Engineer: The target is the UPF0358 protein YlaN: MASEMIVDHRQKAFELLKVDAEKILKLIRVQMDNLTMPQCPLYEEVLDTQMFGLSREIDFAVRLGLVDEKDGKDLLYTLERELSALHDAFTAK

The starting nanobody, numbered sequentially like the target, is: QVQLVESGGGLVQAGGSLRLSCAASGFAVIFDNMYWYRQAPGKEREWVAAISANSDDTEYADSVKGRFTISRDNAKNTVYLQMNSLKPEDTAVYYCYVYKGGEYWGQGTQVTVSA

Structure prediction before any mutation:
Amino acid sequence: MASEMIVDHRQKAFELLKVDAEKILKLIRVQMDNLTMPQCPLYEEVLDTQMFGLSREIDFAVRLGLVDEKDGKDLLYTLERELSALHDAFTAK
Amino acid sequence: QVQLVESGGGLVQAGGSLRLSCAASGFAVIFDNMYWYRQAPGKEREWVAAISANSDDTEYADSVKGRFTISRDNAKNTVYLQMNSLKPEDTAVYYCYVYKGGEYWGQGTQVTVSA
Repeated sequence: MASEMIVDHRQKAFELLKVDAEKILKLIRVQMDNLTMPQCPLYEEVLDTQMFGLSREIDFAVRLGLVDEKDGKDLLYTLERELSALHDAFTAK
Repeated sequence: QVQLVESGGGLVQAGGSLRLSCAASGFAVIFDNMYWYRQAPGKEREWVAAISANSDDTEYADSVKGRFTISRDNAKNTVYLQMNSLKPEDTAVYYCYVYKGGEYWGQGTQVTVSA
């Protein structure tokens, strides 16, 4: 009974983290698709804020034992690679 | 809403190649393990290939190893199955699959390999 409840929450928690990661990925991809347009001056702040928020959600879920540390790191690494690609694209302008 | 739509199937001669596509919507394919399965007439559905969430790590059934390649295009939110050196025993309906709190299957795409 208790083990089944914990497994349900673990799956739910990780799916919620993935949803939040997907929102950030969408923001990154919108910026990547619009490199040649005037950039919103707050885009870096928005992305930095979203990344920080996700990192705190992940830390909380890991500390509760709902999400494995590796799974949380994988989500962040994926987004950091996408964000790095965006920054590289802007630098090459 | 999670949706998976396969395409790219068809009729090909043995030794030929086909590339299947699985267009996904309702989630980003990079964050979930993605799978190809197939079902030949009169047989049970069997696993063919997998690509891991958050990486490019792949795994294959022994029967297709070295001939099939699974890949992911994150910008198009699409998973591919490149099938080379096709054999008549590869004839099947091919399905894209993801588990996200439940099972999600595409409708399948028919691959027919003639001798």

Analyst: Every structure and binding effect here is computed rather than measured.

Engineer: The first step changes the binder's isoleucine 30 to glutamine, in CDR1. Ile30 packs against the target's Thr78. What happens?

Analyst: The predicted effect is strongly negative, and the binder has no reliable placement. That contact probably favors a branched, nonpolar side chain over a flexible amide.

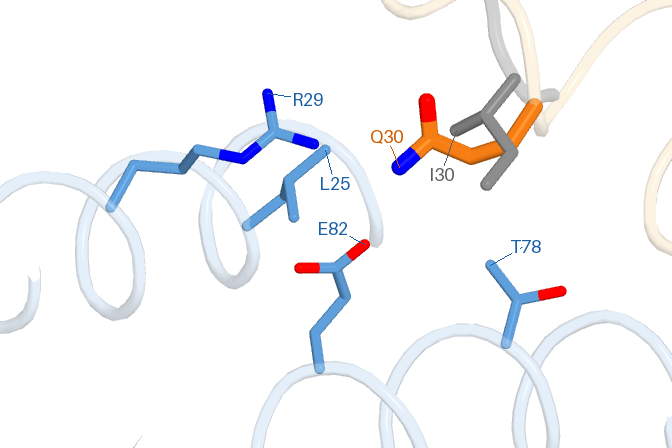
Isoleucine 30 to glutamine near target Leu25 and Thr78, with old side chains gray, new ones orange and target residues blue. Only one of the repeated predictions is pictured each time, with dashes for its possible hydrogen bonds; only those that persist from model to model count as bonds in the text.

Engineer: Next come asparagine 54 to glycine in CDR2 and tyrosine 99 to aspartate in CDR3. Asn54 rests on the target's Asp74 and hydrogen-bonds to Thr78, while Tyr99 grazes its Gln11.

Analyst: The modelled interface is about as good as before, so neither substitution is kept. Asp99 makes no lasting contact, and Gly54 forms a backbone hydrogen bond to the target's Arg81, perhaps offsetting the losses.

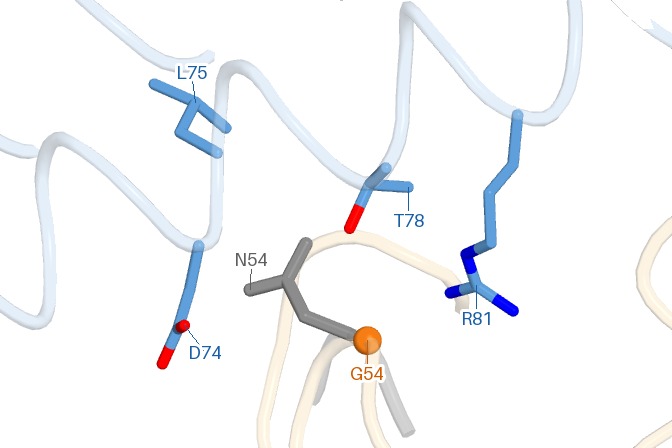
Asparagine 54 to glycine near target Asp74, Thr78 and Arg81.

Engineer: What about phenylalanine 31 to glycine with aspartate 32 to histidine? Phe31 sits among the target's Lys18, Ala21, Glu22, Leu25, Leu75, Thr78 and Leu79. Asp32 salt-bridges to Lys18 but lies near the like-charged Glu15 and Glu22.

Analyst: That variant is far less likely to bind, by the model, and its position is uncertain. Removing the ring presumably empties a largely hydrophobic pocket, though the lost charge could also matter.

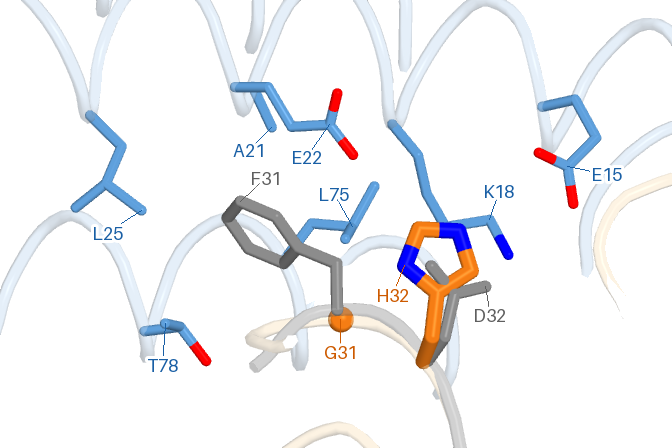
Phenylalanine 31 to glycine and aspartate 32 to histidine, overlaid on the earlier pose near target Lys18, Glu22 and Leu75.

Engineer: And tyrosine 99 to threonine alone, replacing the ring that brushes the target's Gln11?

Analyst: The predicted effect is neutral, and the starting sequence remains the working design. Thr99 has no persistent contact, suggesting that the ring contributes little.

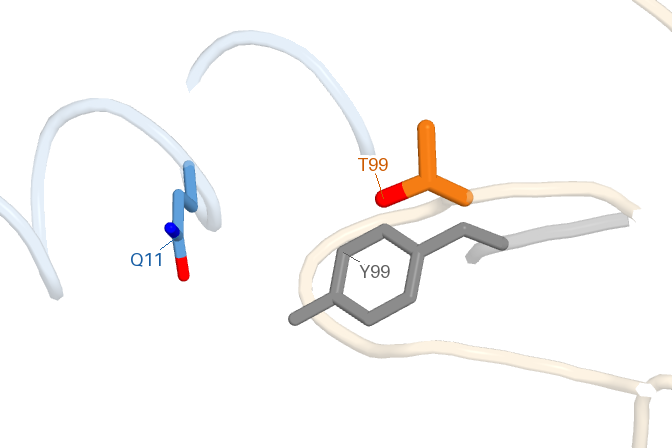
Tyrosine 99 to threonine near target Gln11.

Engineer: Take phenylalanine 31 to aspartate, in the pocket, with asparagine 54 to leucine, at the hydrogen bond to the target's Thr78.

Analyst: The modelled interface deteriorates sharply, leaving no dependable arrangement. Burying a carboxylate among leucines would be costly, and leucine cannot replace the amide's hydrogen bond. Either could be responsible.

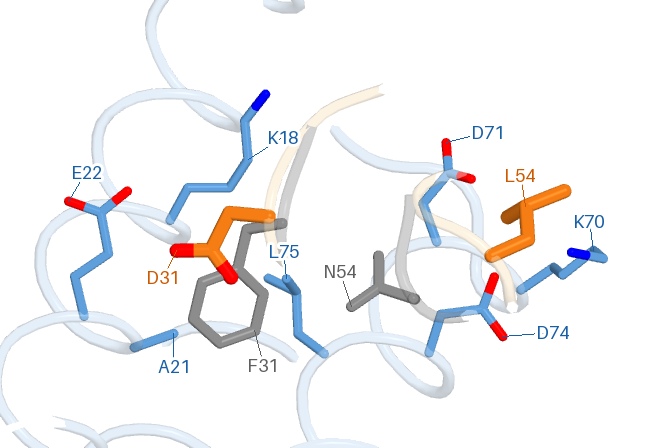
Phenylalanine 31 to aspartate and asparagine 54 to leucine, overlaid on the earlier pose near target Glu22, Asp74 and Leu75.

Engineer: How does asparagine 33 to aspartate fare? This CDR1 residue has no regular contact with the target.

Analyst: It is superior by the score and enters the working design. Asp33 makes no lasting contact either, so contacts do not explain the gain.

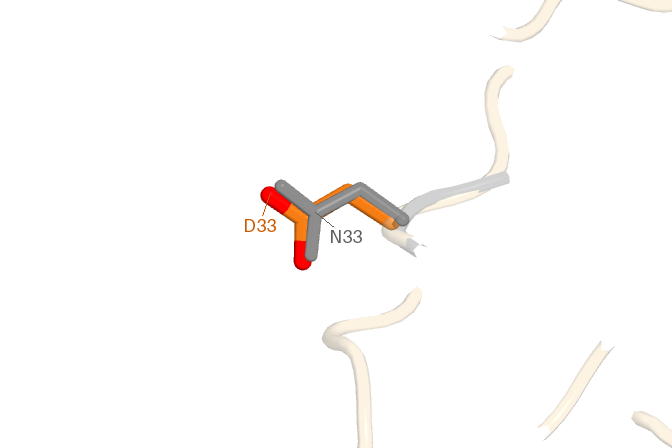
Asparagine 33 to aspartate, with no target residue close enough to show.

Engineer: Then aspartate 33 to serine with asparagine 54 to glycine? Asp33 stays off the target, while Asn54 touches its Asp74 and Thr78 and now makes a backbone hydrogen bond to Arg81.

Analyst: The predicted effect is heavily negative, with no trustworthy pose. Gly54 was tolerated in an earlier pairing, so losing Asp33 may matter, but the substitutions are not separated.

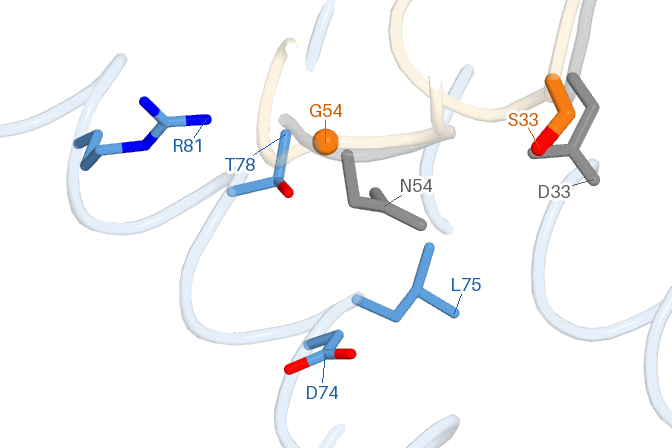
Asparagine 54 to glycine and aspartate 33 to serine, with target Asp74, Thr78 and Arg81.

Engineer: Consider alanine 28 to aspartate in CDR1 and lysine 100 to tyrosine in CDR3. Ala28 packs against the target's Glu22 and hydrogen-bonds to it through the backbone. Lys100 salt-bridges to the target's Glu15, close to the like-charged Lys18.

Analyst: The pair is far inferior by the score and cannot be placed with confidence. Adding an acid beside Glu22 and removing Glu15's positive partner are both plausible causes.

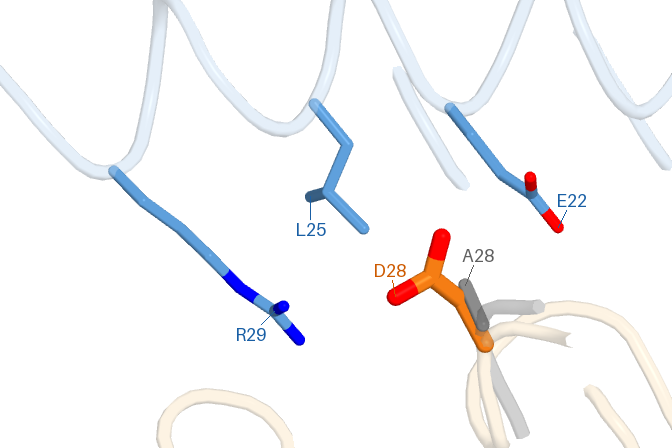
Alanine 28 to aspartate near target Glu22, Leu25 and Arg29.

Engineer: What of phenylalanine 27 to tryptophan with asparagine 54 to glutamine? Phe27, in CDR1, just reaches the target's Glu22, and Asn54 meets its Asp74, Thr78 and Arg81.

Analyst: Binding becomes much less likely, by the model, and no clear pose emerges. The larger ring might distort CDR1, or the longer amide might miss Thr78.

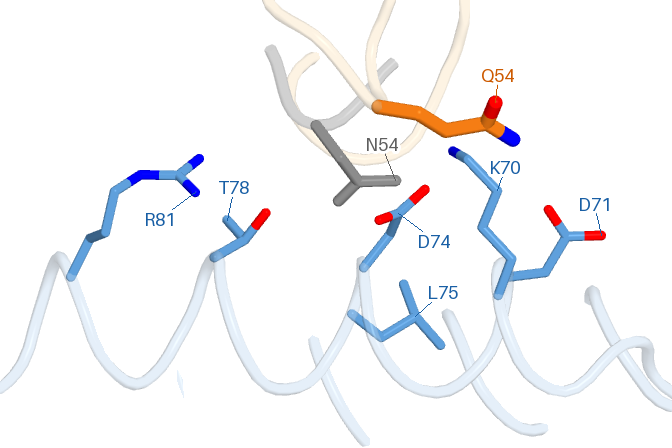
Asparagine 54 to glutamine, overlaid on the earlier pose near target Asp74, Thr78 and Arg81.

Engineer: Now isoleucine 30 to phenylalanine and phenylalanine 31 to tyrosine. Ile30 leans on the target's Thr78, next to Phe31 in the pocket.

Analyst: There is a large deterioration in the modelled interface, and the placement is unreliable. Enlarging both side chains may crowd a snug site.

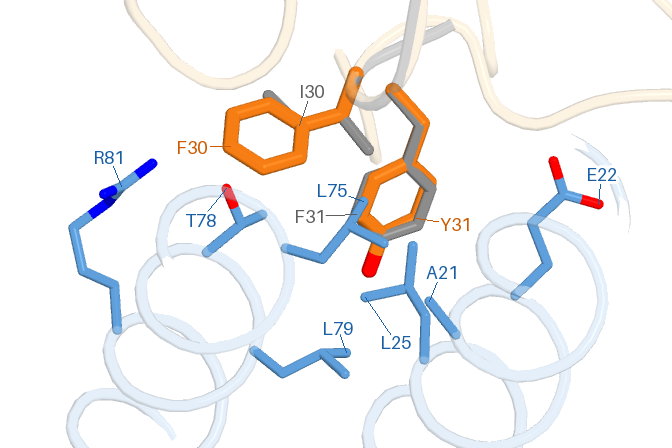
Phenylalanine 31 to tyrosine and isoleucine 30 to phenylalanine, overlaid on the earlier pose near target Leu25, Leu75 and Thr78.

Engineer: What about alanine 28 to leucine with lysine 100 to arginine? The old residues contact the target's Glu22 and Glu15, respectively.

Analyst: The modelled interface improves, and both join the working design. Leu28 keeps the backbone hydrogen bond and extends its packing to the target's Leu25 and Lys26. Arg100 moves its salt bridge to Glu22 and lies against Lys18, while the binder's Asp32 is no longer near Glu15. Extra nonpolar contact and reduced repulsion could both help.

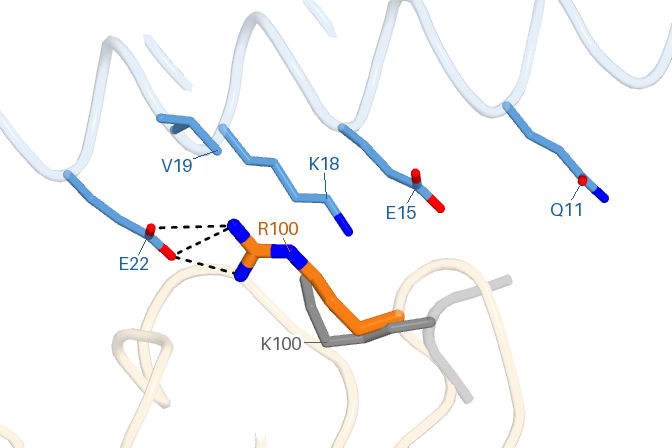
Lysine 100 to arginine near target Glu15, Lys18 and Glu22.

Engineer: Next are arginine 100 to lysine and glycine 101 to leucine. Arg100 pairs with the target's Glu22, and Gly101's backbone hydrogen-bonds to its Glu15.

Analyst: The predicted effect is positive, and both are carried forward. Lys100 packs against Glu15 and restores that salt bridge, though the binder's Asp32 is near Glu15 again. Leu101 covers the target's Gln11, Lys12 and Glu15, probably using the nonpolar stems of those polar side chains. Its separate contribution is unknown.

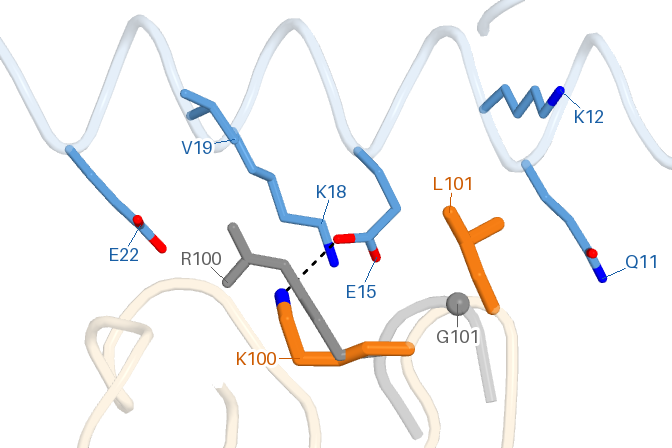
Arginine 100 to lysine and glycine 101 to leucine near target Gln11, Lys12, Glu15 and Glu22.

Engineer: Suppose we change leucine 28 to phenylalanine and leucine 101 to arginine. Leu28 now lies on the target's Glu22 and Leu25, and Leu101 on its Gln11, Lys12 and Glu15.

Analyst: By the score, the result is far inferior. Both keep their contacts, while Phe28 also reaches the target's Lys26 and Arg101 salt-bridges to its Asp8. The added contacts leave the decline unexplained.

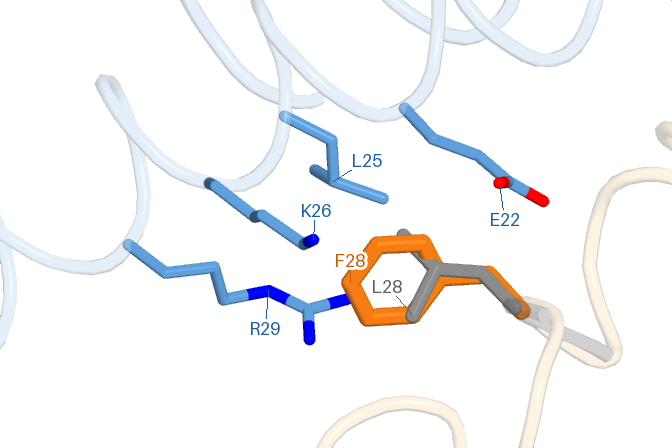
Leucine 28 to phenylalanine near target Glu22, Leu25 and Lys26.

Engineer: And phenylalanine 31 to tyrosine, in the pocket, with tyrosine 99 to valine, at the light contact with the target's Gln11?

Analyst: The modelled interface deteriorates greatly. Tyr31 hydrogen-bonds to the backbone of the target's Leu75 but loses Leu25 and Leu79, and Val99 makes no steady contact. Since position 99 tolerated earlier substitutions, the likelier cause is the hydroxyl shifting the ring.

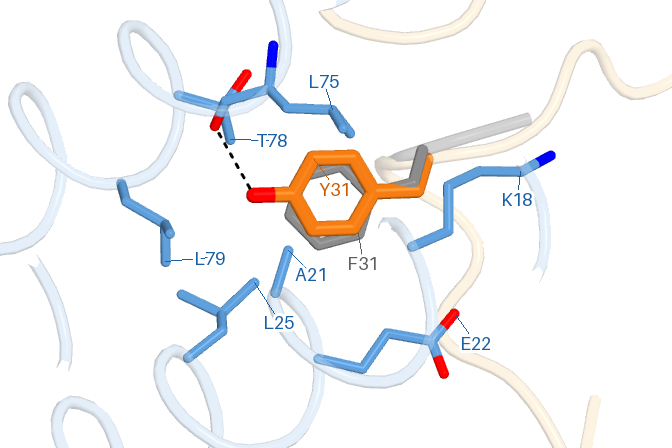
Phenylalanine 31 to tyrosine among target Leu25, Leu75 and Leu79.

Engineer: How about tyrosine 99 to histidine with leucine 101 to tyrosine? Tyr99 skims the target's Gln11, and Leu101 spans Gln11, Lys12 and Glu15.

Analyst: This variant is less likely to bind, by the model. His99 has no lasting contact. Tyr101 gains a hydrogen bond to the target's Asp8 but stops packing against Glu15, possibly a poor trade.

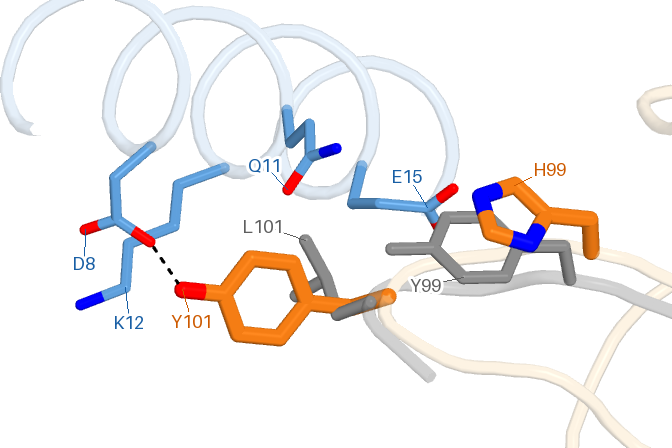
Leucine 101 to tyrosine and tyrosine 99 to histidine near target Asp8, Gln11 and Glu15.

Engineer: Take phenylalanine 27 to leucine with leucine 28 to asparagine. Phe27 grazes the target's Glu22, while Leu28 contacts both Glu22 and Leu25.

Analyst: The predicted effect is strongly negative, and the binder's position is unresolved. Asparagine is probably a poor partner for Leu25, and Phe27 may support the loop's shape.

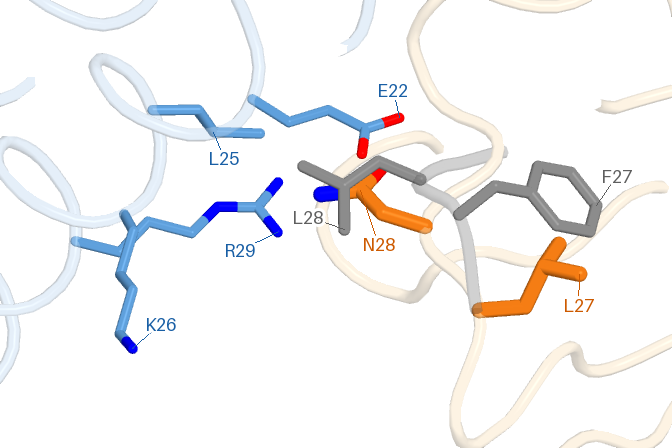
Leucine 28 to asparagine and phenylalanine 27 to leucine near target Glu22 and Leu25.

Engineer: What does leucine 101 to proline do alone, at the patch formed by the target's Gln11, Lys12 and Glu15?

Analyst: It is inferior by the score. Pro101 no longer reaches Lys12, and the binder's Lys100 stops packing against Glu15. The short, rigid ring seems to cover less surface and may shift its neighbor.

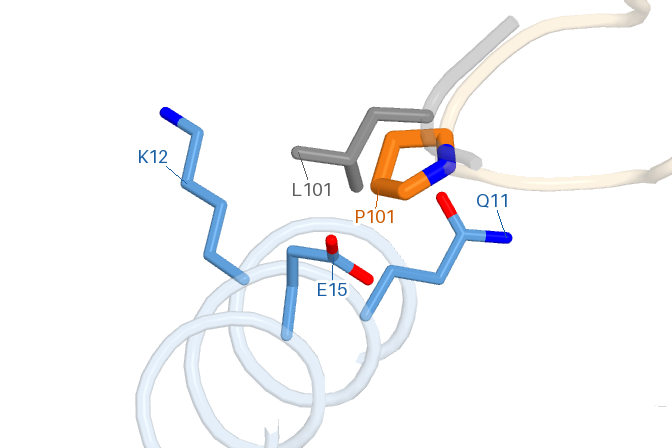
Leucine 101 to proline near target Gln11, Lys12 and Glu15.

Engineer: And asparagine 54 to glycine with lysine 100 to arginine? Asn54 contacts the target's Asp74 and Thr78, and Lys100 pairs with its Glu15.

Analyst: By the model, binding is far less likely. Gly54 only skims the target's Thr78 and Arg81, while Arg100 salt-bridges to both Glu15 and Glu22. The lost CDR2 hydrogen bonding may be the cost. Each substitution appeared earlier in a neutral or favorable pair, so context seems to matter.

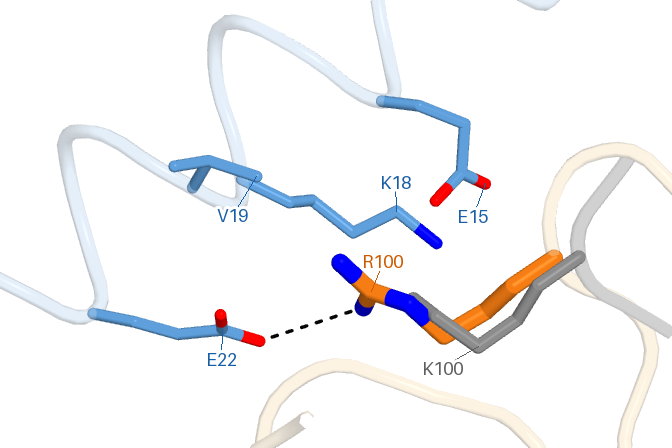
Lysine 100 to arginine near target Glu15, Lys18 and Glu22.

Engineer: What about phenylalanine 31 to histidine alone, in the pocket lined by the target's Leu25, Leu75 and Leu79?

Analyst: The modelled interface deteriorates severely, with no credible pose. A smaller, polar ring probably cannot replace phenylalanine's hydrophobic fit.

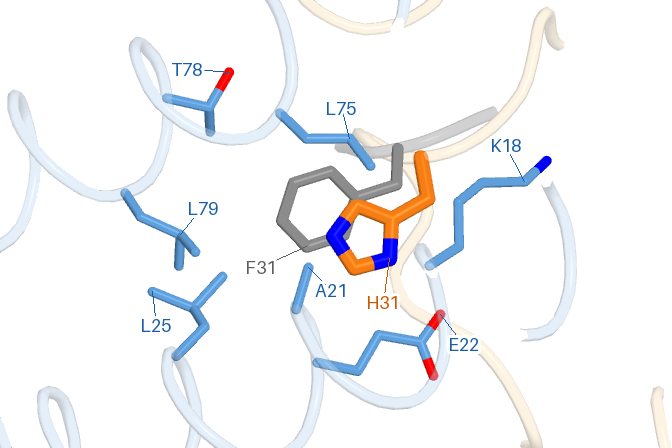
Phenylalanine 31 to histidine, overlaid on the earlier pose among target Leu25, Leu75 and Leu79.

Engineer: Which design is best overall?

Analyst: The one carrying alanine 28 to leucine, asparagine 33 to aspartate and glycine 101 to leucine. It is far superior to the start by the score, though its predicted interface is only moderately confident.

Its sequence is: QVQLVESGGGLVQAGGSLRLSCAASGFLVIFDDMYWYRQAPGKEREWVAAISANSDDTEYADSVKGRFTISRDNAKNTVYLQMNSLKPEDTAVYYCYVYKLGEYWGQGTQVTVSA

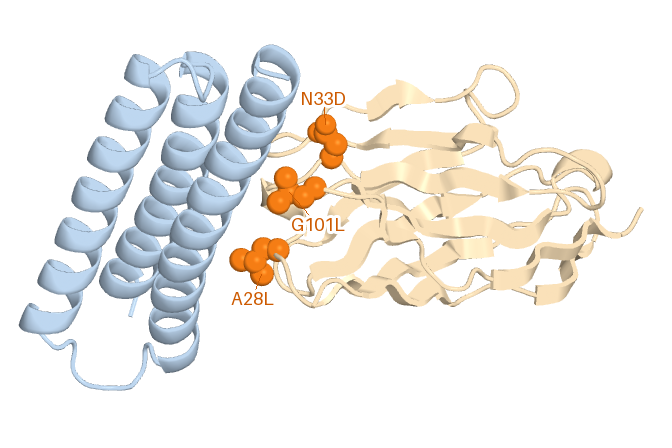
The final complex, with the target pale blue, the binder pale orange and the changed side chains as orange spheres.

Engineer: So what does this target want from a binder?

Analyst: The predictions favor nonpolar side chains fitted closely to its helices. The binder's Phe31 fills the central pocket, flanked by Ile30 on the target's Thr78 and Leu28 on its Glu22 and Leu25. Leu101 covers the target's Gln11, Lys12 and Glu15.

Around these, the favored design pairs its Lys100 with the target's Glu15, its Asp32 with Lys18 and its Asn54 with Thr78, while the backbone of framework Asn74 hydrogen-bonds to the target's Arg29. Aspartate is favored at binder position 33 for reasons the contacts do not reveal, and position 99 appears tolerant.

The predictions argue against replacing Phe31, glutamine at 30 and proline at 101. With less certainty, because the evidence comes from paired substitutions, they disfavor changing Phe27, polar residues at 28, and bulkier ones than leucine at 28 or 101, even when those add contacts.